Target, a glutaredoxin-like protein from the Candida/Lodderomyces clade: MSLIRQFSRHLYASSCVRGPAAFSLTFFTKDNCKLCSDAKMVLEKSLKSPTLKNANFIIKNVDIQALENREWFDKYCYDVPVLHIEKPGAKLKKFMHYLHEDDIIRELRSEQ

Starting design, a 74-residue minibinder: NVKEIEKILPARLYNFRNMLAQLSSREAYERNFKKFMRHVKKELKEAGSPKDEKRLYKKVKKEAEKLLEKFLSQ

Structure prediction before any mutation:
């Protein structure tokens, strides 16, 4: 017996990433921060590098001044910009303050 | 590594100045100075070089005090 009206299913297409697990990149930033905007440009340029073929990246931006991010504000308020790179099975890699394209690309090319 | 910490000191001081610029009272300036110096001390201790820790802490403190004084004198 079906009873309850059939619920609408959301039509979100889930994209499956085939192959290796995705690397997670989290960029911690705030408004009115010249160092932060400069670093974001470096990160964006690094991610466009042709040497990063077939890379599976998940990229998140975290505004440390947002109300839901108070823990990150307390941790990084004197440190932004901060970039976390998380690879399956590896220790967290952290870059802070001044980002360098070569360092980012080298880390993203490394398996572990 | 002490060399890496020394390279980032300008960014640390920039962030400290940026924080002070958003404050408006002597009490807030002084509280933030103390918080900043605790943050620096913790980072230097983790670098594991007691001799360089003392030198760099004094250097950062001197620069942070100059910034603090500018905001206190407004």
């Amino acid at each position: 017996m079906s009873l309850i009206r059939q619920f609408s299913r959301h039509l979100y297409a889930s994209s499956c990433v085939r192959g290796p697990a995705a690397f997670s990149l989290t960029f911690f930033t705030k408004d009115n921060c010249k160092l932060c905007s400069d670093a974001k440009m470096v990160l964006e340029k690094s991610l466009k590098s042709p040497t990063l073929k077939n890379a599976n990246f998940i990229i998140k931006n975290v505004d440390i001044q947002a109300l839901e991010n108070r823990e990150w504000f307390d941790k990084y308020c004197y440190d932004v910009p901060v970039l976390h790179i998380e690879k399956p099975g590896a220790k967290l890699k952290k870059f802070m303050h001044y980002l360098h394209e070569d360092d980012i690309i080298r880390e993203l090319r490394s398996e572990q | 590594n002490v060399k890496e910490i020394e390279k980032i000191l300008p960014a640390r001081l920039y962030n400290f100045r940026n924080m002070l610029a958003q404050l408006s009272s002597r009490e807030a300036y002084e509280r933030n100075f103390k918080k900043f110096m605790r943050h620096v001390k913790k980072e230097l201790k983790e670098a594991g070089s007691p001799k360089d820790e003392k030198r760099l802490y004094k250097k950062v403190k001197k620069e942070a005090e100059k910034l603090l004084e500018k905001f206190l004198s407004q």

The site spans the target's K30 to L35, a helical stretch from F73 to D79 followed by V80, and a loop bearing H97 and Y98. Binder helix 1 runs across these regions, and helix 2 lies beside target Y78 and D79. All structures and outcomes here are computed predictions, and none is an experimental measurement. Each mutant is built from and compared with the parent sequence, the best design so far.

## Mutant 1: A11G+F36W

Binder A11, in helix 1, rests against target H97 and Y98, with its backbone hydrogen-bonded to Y98. Binder F36, in helix 2, contacts target Y78. The pair of substitutions gives a predicted loss.

W36 still meets target Y78, but G11 only grazes the surface, the binder shifts, and its Y14 and N18 lose hydrogen bonds. Glycine may loosen the helix and leave a gap, though the bulkier tryptophan could also contribute.

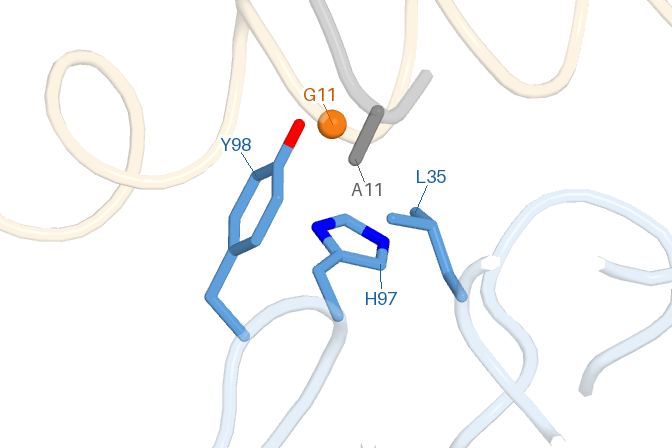
Binder A11G beside target L35, H97 and Y98, with the old side chain gray, the new one orange and target residues blue. Only one of the repeated predictions is pictured each time, with dashes for its possible hydrogen bonds; only those that persist from model to model count as bonds in the text.

## Mutant 2: N15I+M19W

In helix 1, N15 hydrogen-bonds to the target backbone at Y78 and V80, while binder M19 lies against target F73, C77 and Y78. This mutant is expected to reduce affinity sharply.

No reliable binding arrangement emerges. Isoleucine cannot make asparagine's side-chain hydrogen bonds, and tryptophan may not fit where flexible methionine does.

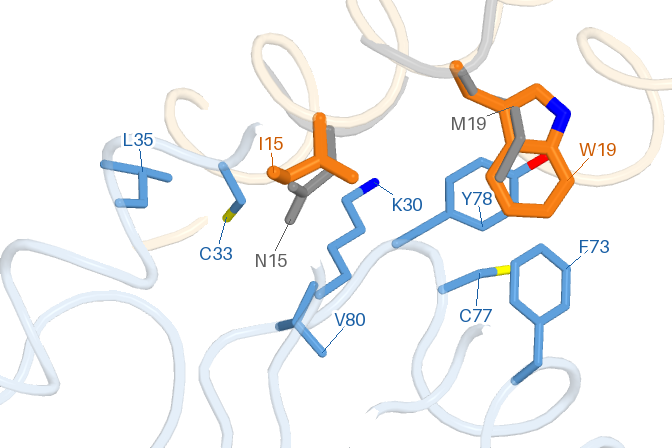
N15I+M19W laid onto the parent's pose, near target F73, C77, Y78 and V80.

## Mutant 3: Q22W+F36R

Binder Q22, in helix 1, only brushes target Q65, and binder F36 sits against target Y78. A large predicted loss follows.

The binder cannot be placed with confidence. Putting a charge where a nonpolar ring meets the tyrosine is a plausible cause, as is the added bulk at position 22.

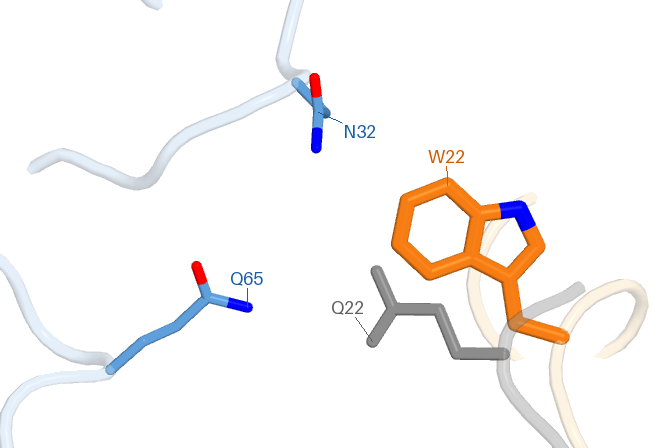
Q22W laid onto the parent's pose, beside target N32 and Q65.

## Mutant 4: R12E+N15D

R12, in binder helix 1, forms a salt bridge with target D79 and a hydrogen bond with target H97. Binder N15 holds the nearby target backbone. Making both acidic is predicted to be harmful.

The binder docks differently, with E12 against target N32 and D15 making only glancing contacts. Repulsion from target D79 may be responsible, together with aspartate's lack of a hydrogen-bond donor.

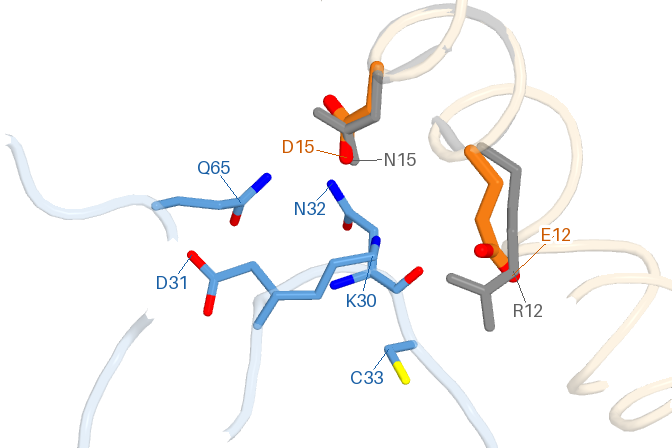
R12E+N15D with the old binder laid onto the new pose, near target K30, D31, N32 and Q65.

## Mutant 5: A11S+N32W

Binder A11 touches target H97 and Y98, and the binder's own N32, in helix 2, hydrogen-bonds to target Y78. The result is a predicted loss.

S11 adds a hydrogen bond to target H97, and W32 reaches target F73 and Y78. However, binder N18 loses its bond to target K30, and binder K35 leaves target Y78. These losses may outweigh the new contacts.

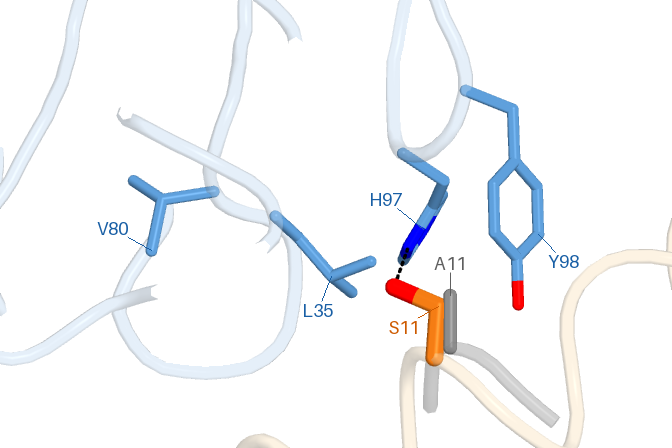
A11S among target L35, V80, H97 and Y98.

## Mutant 6: H39F

H39, in binder helix 2, lies against target Y78 and D79 and hydrogen-bonds to the latter. Phenylalanine here is expected to enhance affinity greatly, and H39F enters the parent sequence.

F39 contacts target Y78, and binder F16 now joins it. The hydrogen bond to target D79 disappears, as do those from binder A11 and N32. A larger, less polar ring probably suits the tyrosine's surroundings well enough to compensate.

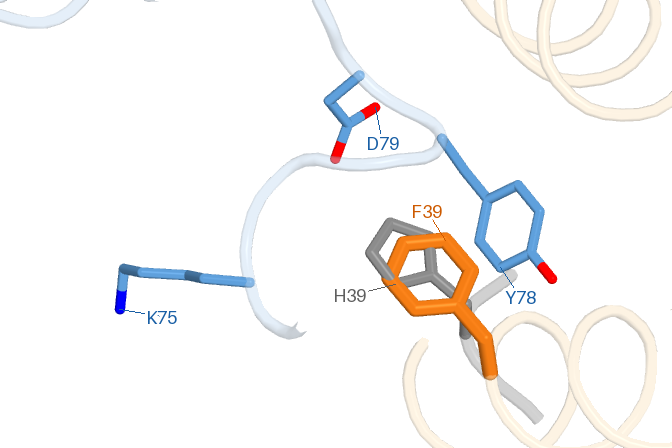
H39F beside target K75, Y78 and D79.

## Mutant 7: F36V+A47S

Both positions lie in binder helix 2, where F36 meets target Y78 and A47 has no lasting target contact. The combination is predicted to be very harmful.

The modelled complex becomes uncertain. Valine is short and favors helices less, so it may fail to cover the tyrosine, although an effect of S47 cannot be excluded.

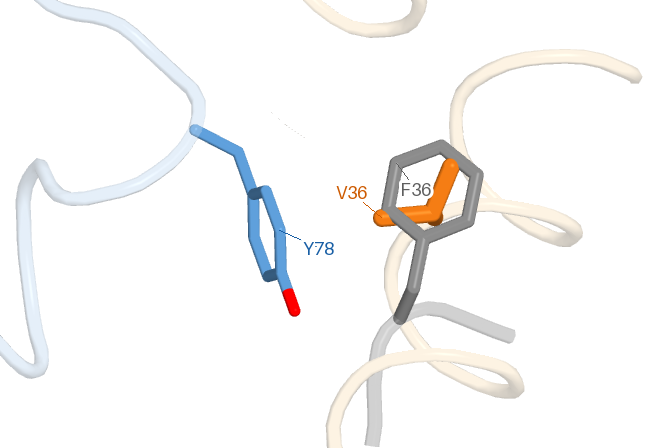
F36V next to target Y78.

## Mutant 8: N15H

Binder N15 leans on target Y78 and bonds to the backbone of both that residue and V80. This single substitution brings a large predicted loss.

H15 keeps the bond to target V80 and gains one to target K30, but misses the Y78 backbone. Binder N18 loses its bond to K30, and binder F16 parts from Y78. Asparagine's compact amide seems to match the target backbone in a way the ring cannot.

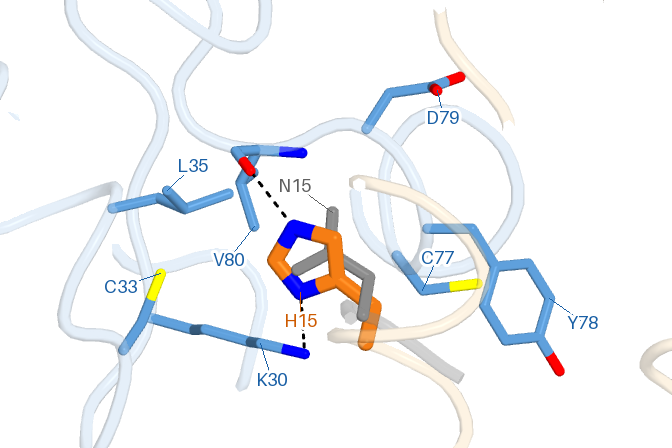
N15H with target K30, Y78, D79 and V80.

## Mutant 9: Y14W+N15D

Y14, in binder helix 1, hydrogen-bonds to the backbone of target K34 and touches target L35. Its neighbor N15 bonds to the target backbone at Y78 and V80. Predicted affinity falls steeply.

There is no dependable pose to inspect. Losing the amide at position 15 would fit the earlier results, but W14 also lacks tyrosine's hydroxyl.

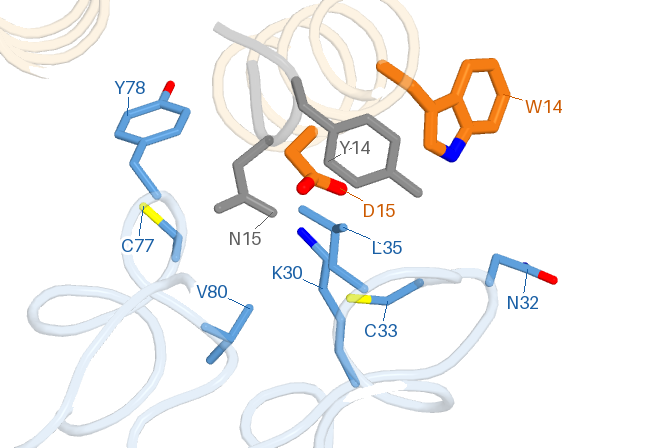
Y14W+N15D near target K30, L35, Y78 and V80.

## Mutant 10: A11E+N18F

Binder A11 sits against target H97. N18, further along helix 1, hydrogen-bonds to target K30 and the backbone of target N32. These substitutions are expected to reduce affinity severely.

The binder's placement is unresolved. Glutamate may be too large and charged for alanine's close fit, and phenylalanine cannot replace asparagine's polar contacts.

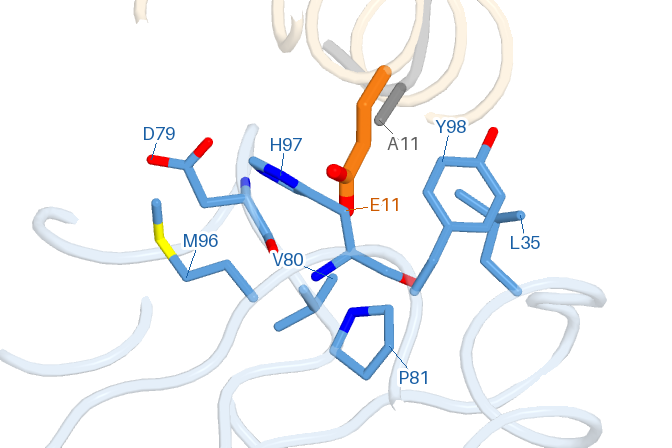
A11E laid onto the parent's pose, among target L35, V80, H97 and Y98.

## Mutant 11: N32D+F39Y

Binder N32 now only skims target Y78, while binder F39 rests on it. The pair is predicted to be harmless but no improvement, so the parent sequence stays.

D32 hydrogen-bonds to target Y78, and Y39 keeps the ring contact while bonding to target D79. Meanwhile binder F16 loses target Y78 and binder N18 loses its bond to target K30. The gains and losses may simply cancel.

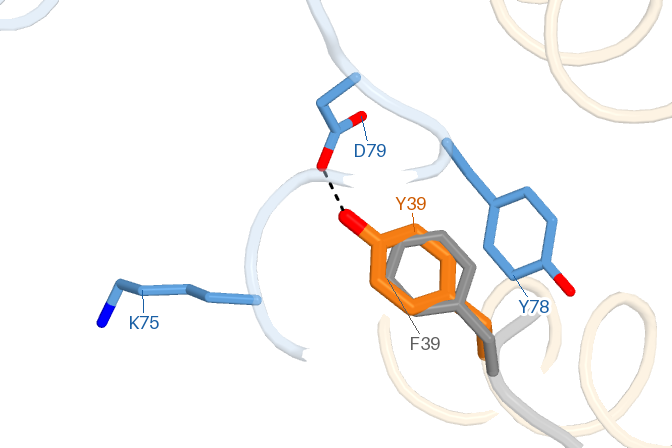
F39Y beside target K75, Y78 and D79.

## Mutant 12: F36W+F39L

Both binder phenylalanines press against target Y78. Replacing them yields a predicted loss.

W36 and L39 still touch that tyrosine, and binder N32 and K35 regain contact with it, so the contacts alone do not explain the result. The phenylalanines may offer a better match in shape.

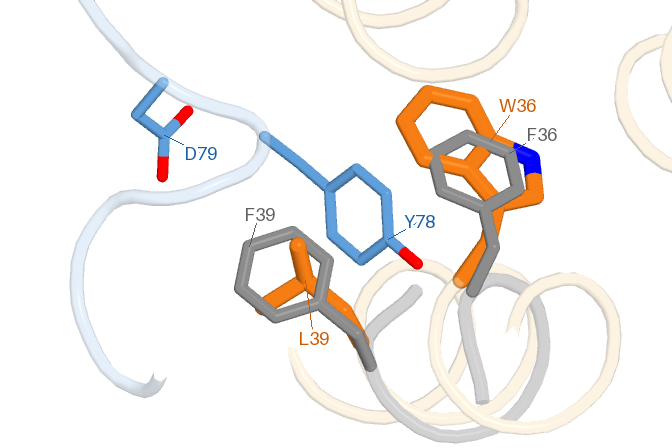
F36W+F39L with target Y78 and D79.

## Mutant 13: F16L+F36W

Binder F16 and F36 meet target Y78 from helices 1 and 2, respectively. This mutant is predicted to be strongly harmful.

W36 keeps its contact, whereas L16 has no stable hold on the target. Other mutants carrying F36W lose less, which hints that the ring at position 16 matters, but neither substitution is tested alone.

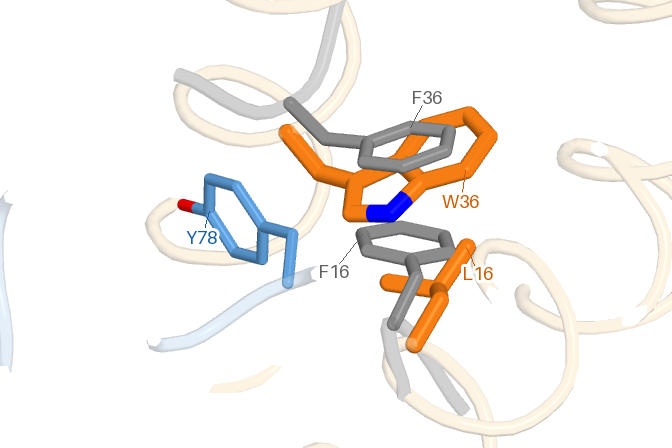
F16L+F36W around target Y78.

## Mutant 14: K7R+E43R

Neither K7 in binder helix 1 nor E43 in helix 2 touches the target consistently. Two arginines give a predicted gain, and both are carried forward.

R43 forms a salt bridge with target D79 and a hydrogen bond to the backbone of target K75, while R7 just grazes target Y98. Binder F39 also reaches D79. Reversing the charge near that aspartate is the likelier explanation, though R7 may share the credit.

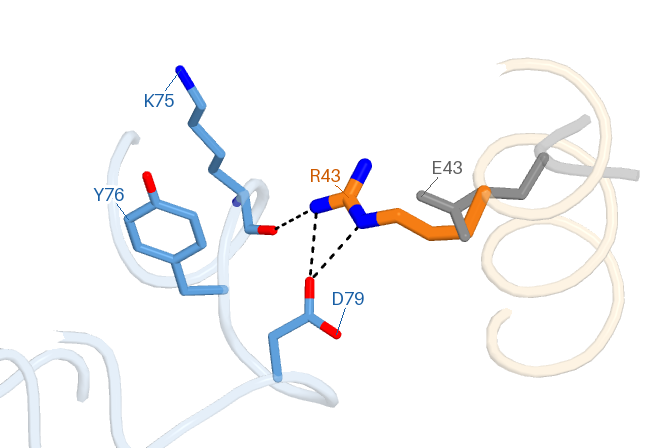
E43R near target K75, Y76 and D79.

## Mutant 15: I8S+K70E

I8, in binder helix 1, lies against target H97, and K70, in helix 3, makes no persistent target contact. The pair is predicted to be helpful and joins the parent sequence.

S8 stays against target H97 and adds a hydrogen bond to it, while binder N15 gains one to target K30. A small polar side chain may suit the histidine. E70 remains off the interface, but could act through overall charge or helix stability.

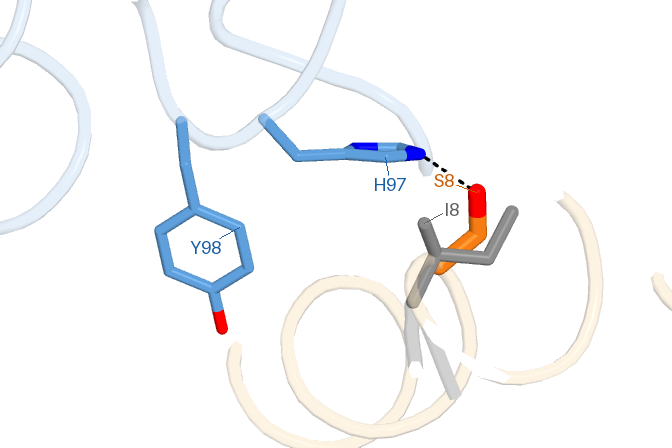
I8S beside target H97 and Y98.

## Mutant 16: M19K+Q22E

Binder M19 covers target F73 and Y78, and binder Q22 lightly touches target Q65. These substitutions are expected to reduce affinity and are not kept.

K19 loses target F73 and scarcely reaches Y78, E22 remains peripheral, and binder N15 loses its bond to target K30. A charged lysine probably suits this aromatic patch less than methionine does, though E22 may contribute.

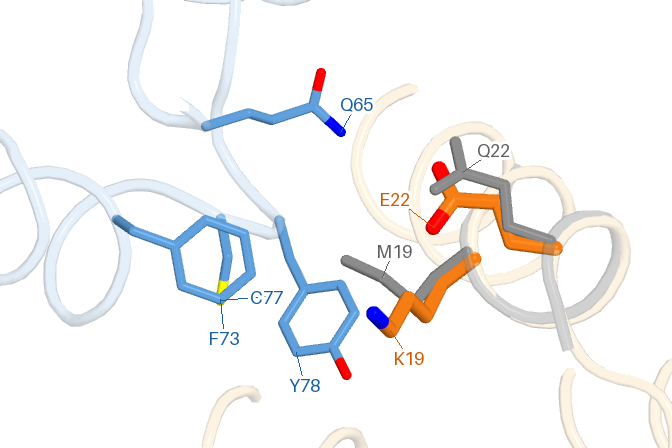
M19K+Q22E with target Q65, F73, C77 and Y78.

## The final design

The best design carries K7R+I8S+H39F+E43R+K70E, a large predicted gain over the start, and its interface is modelled with confidence.

Final sequence: NVKEIERSLPARLYNFRNMLAQLSSREAYERNFKKFMRFVKKRLKEAGSPKDEKRLYKKVKKEAEKLLEEFLSQ

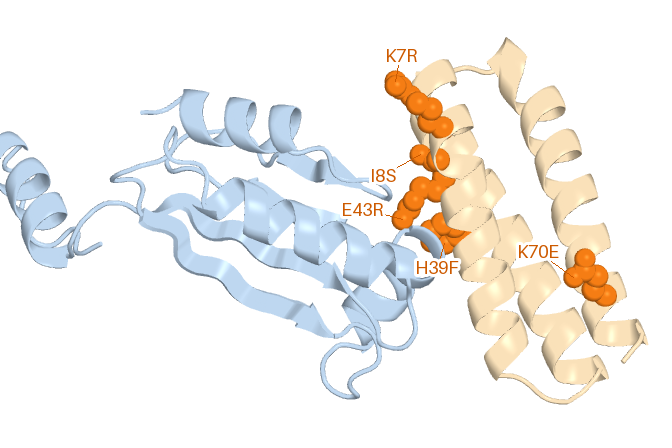
The whole final complex, with the target pale blue, the binder pale orange and side chains that differ from the start as orange spheres.

## What this target wants

The predictions favor a largely nonpolar cradle around target Y78, built from binder F16, M19, F36 and F39. Phenylalanine at 39 is the only gain traced to a single substitution, and tyrosine is tolerated there alongside N32D.

They also favor well-placed polar groups on the binder: asparagine at 15 for the target backbone at Y78 and V80, and arginines at 12 and 43 for target D79. Binder Y14 and N18 supply hydrogen bonds along the target's K30 to K34, while the small S8 and A11 fit against target H97. Apart from N15, these preferences rest on paired substitutions and are less certain.

The predictions argue against replacing binder N15, making position 12 acidic, or putting charge at 19 or 36. Mutants that resize binder A11, F16 or F36 also fare worse. Extra hydrogen bonds do not guarantee a predicted gain, especially when existing contacts give way to make them.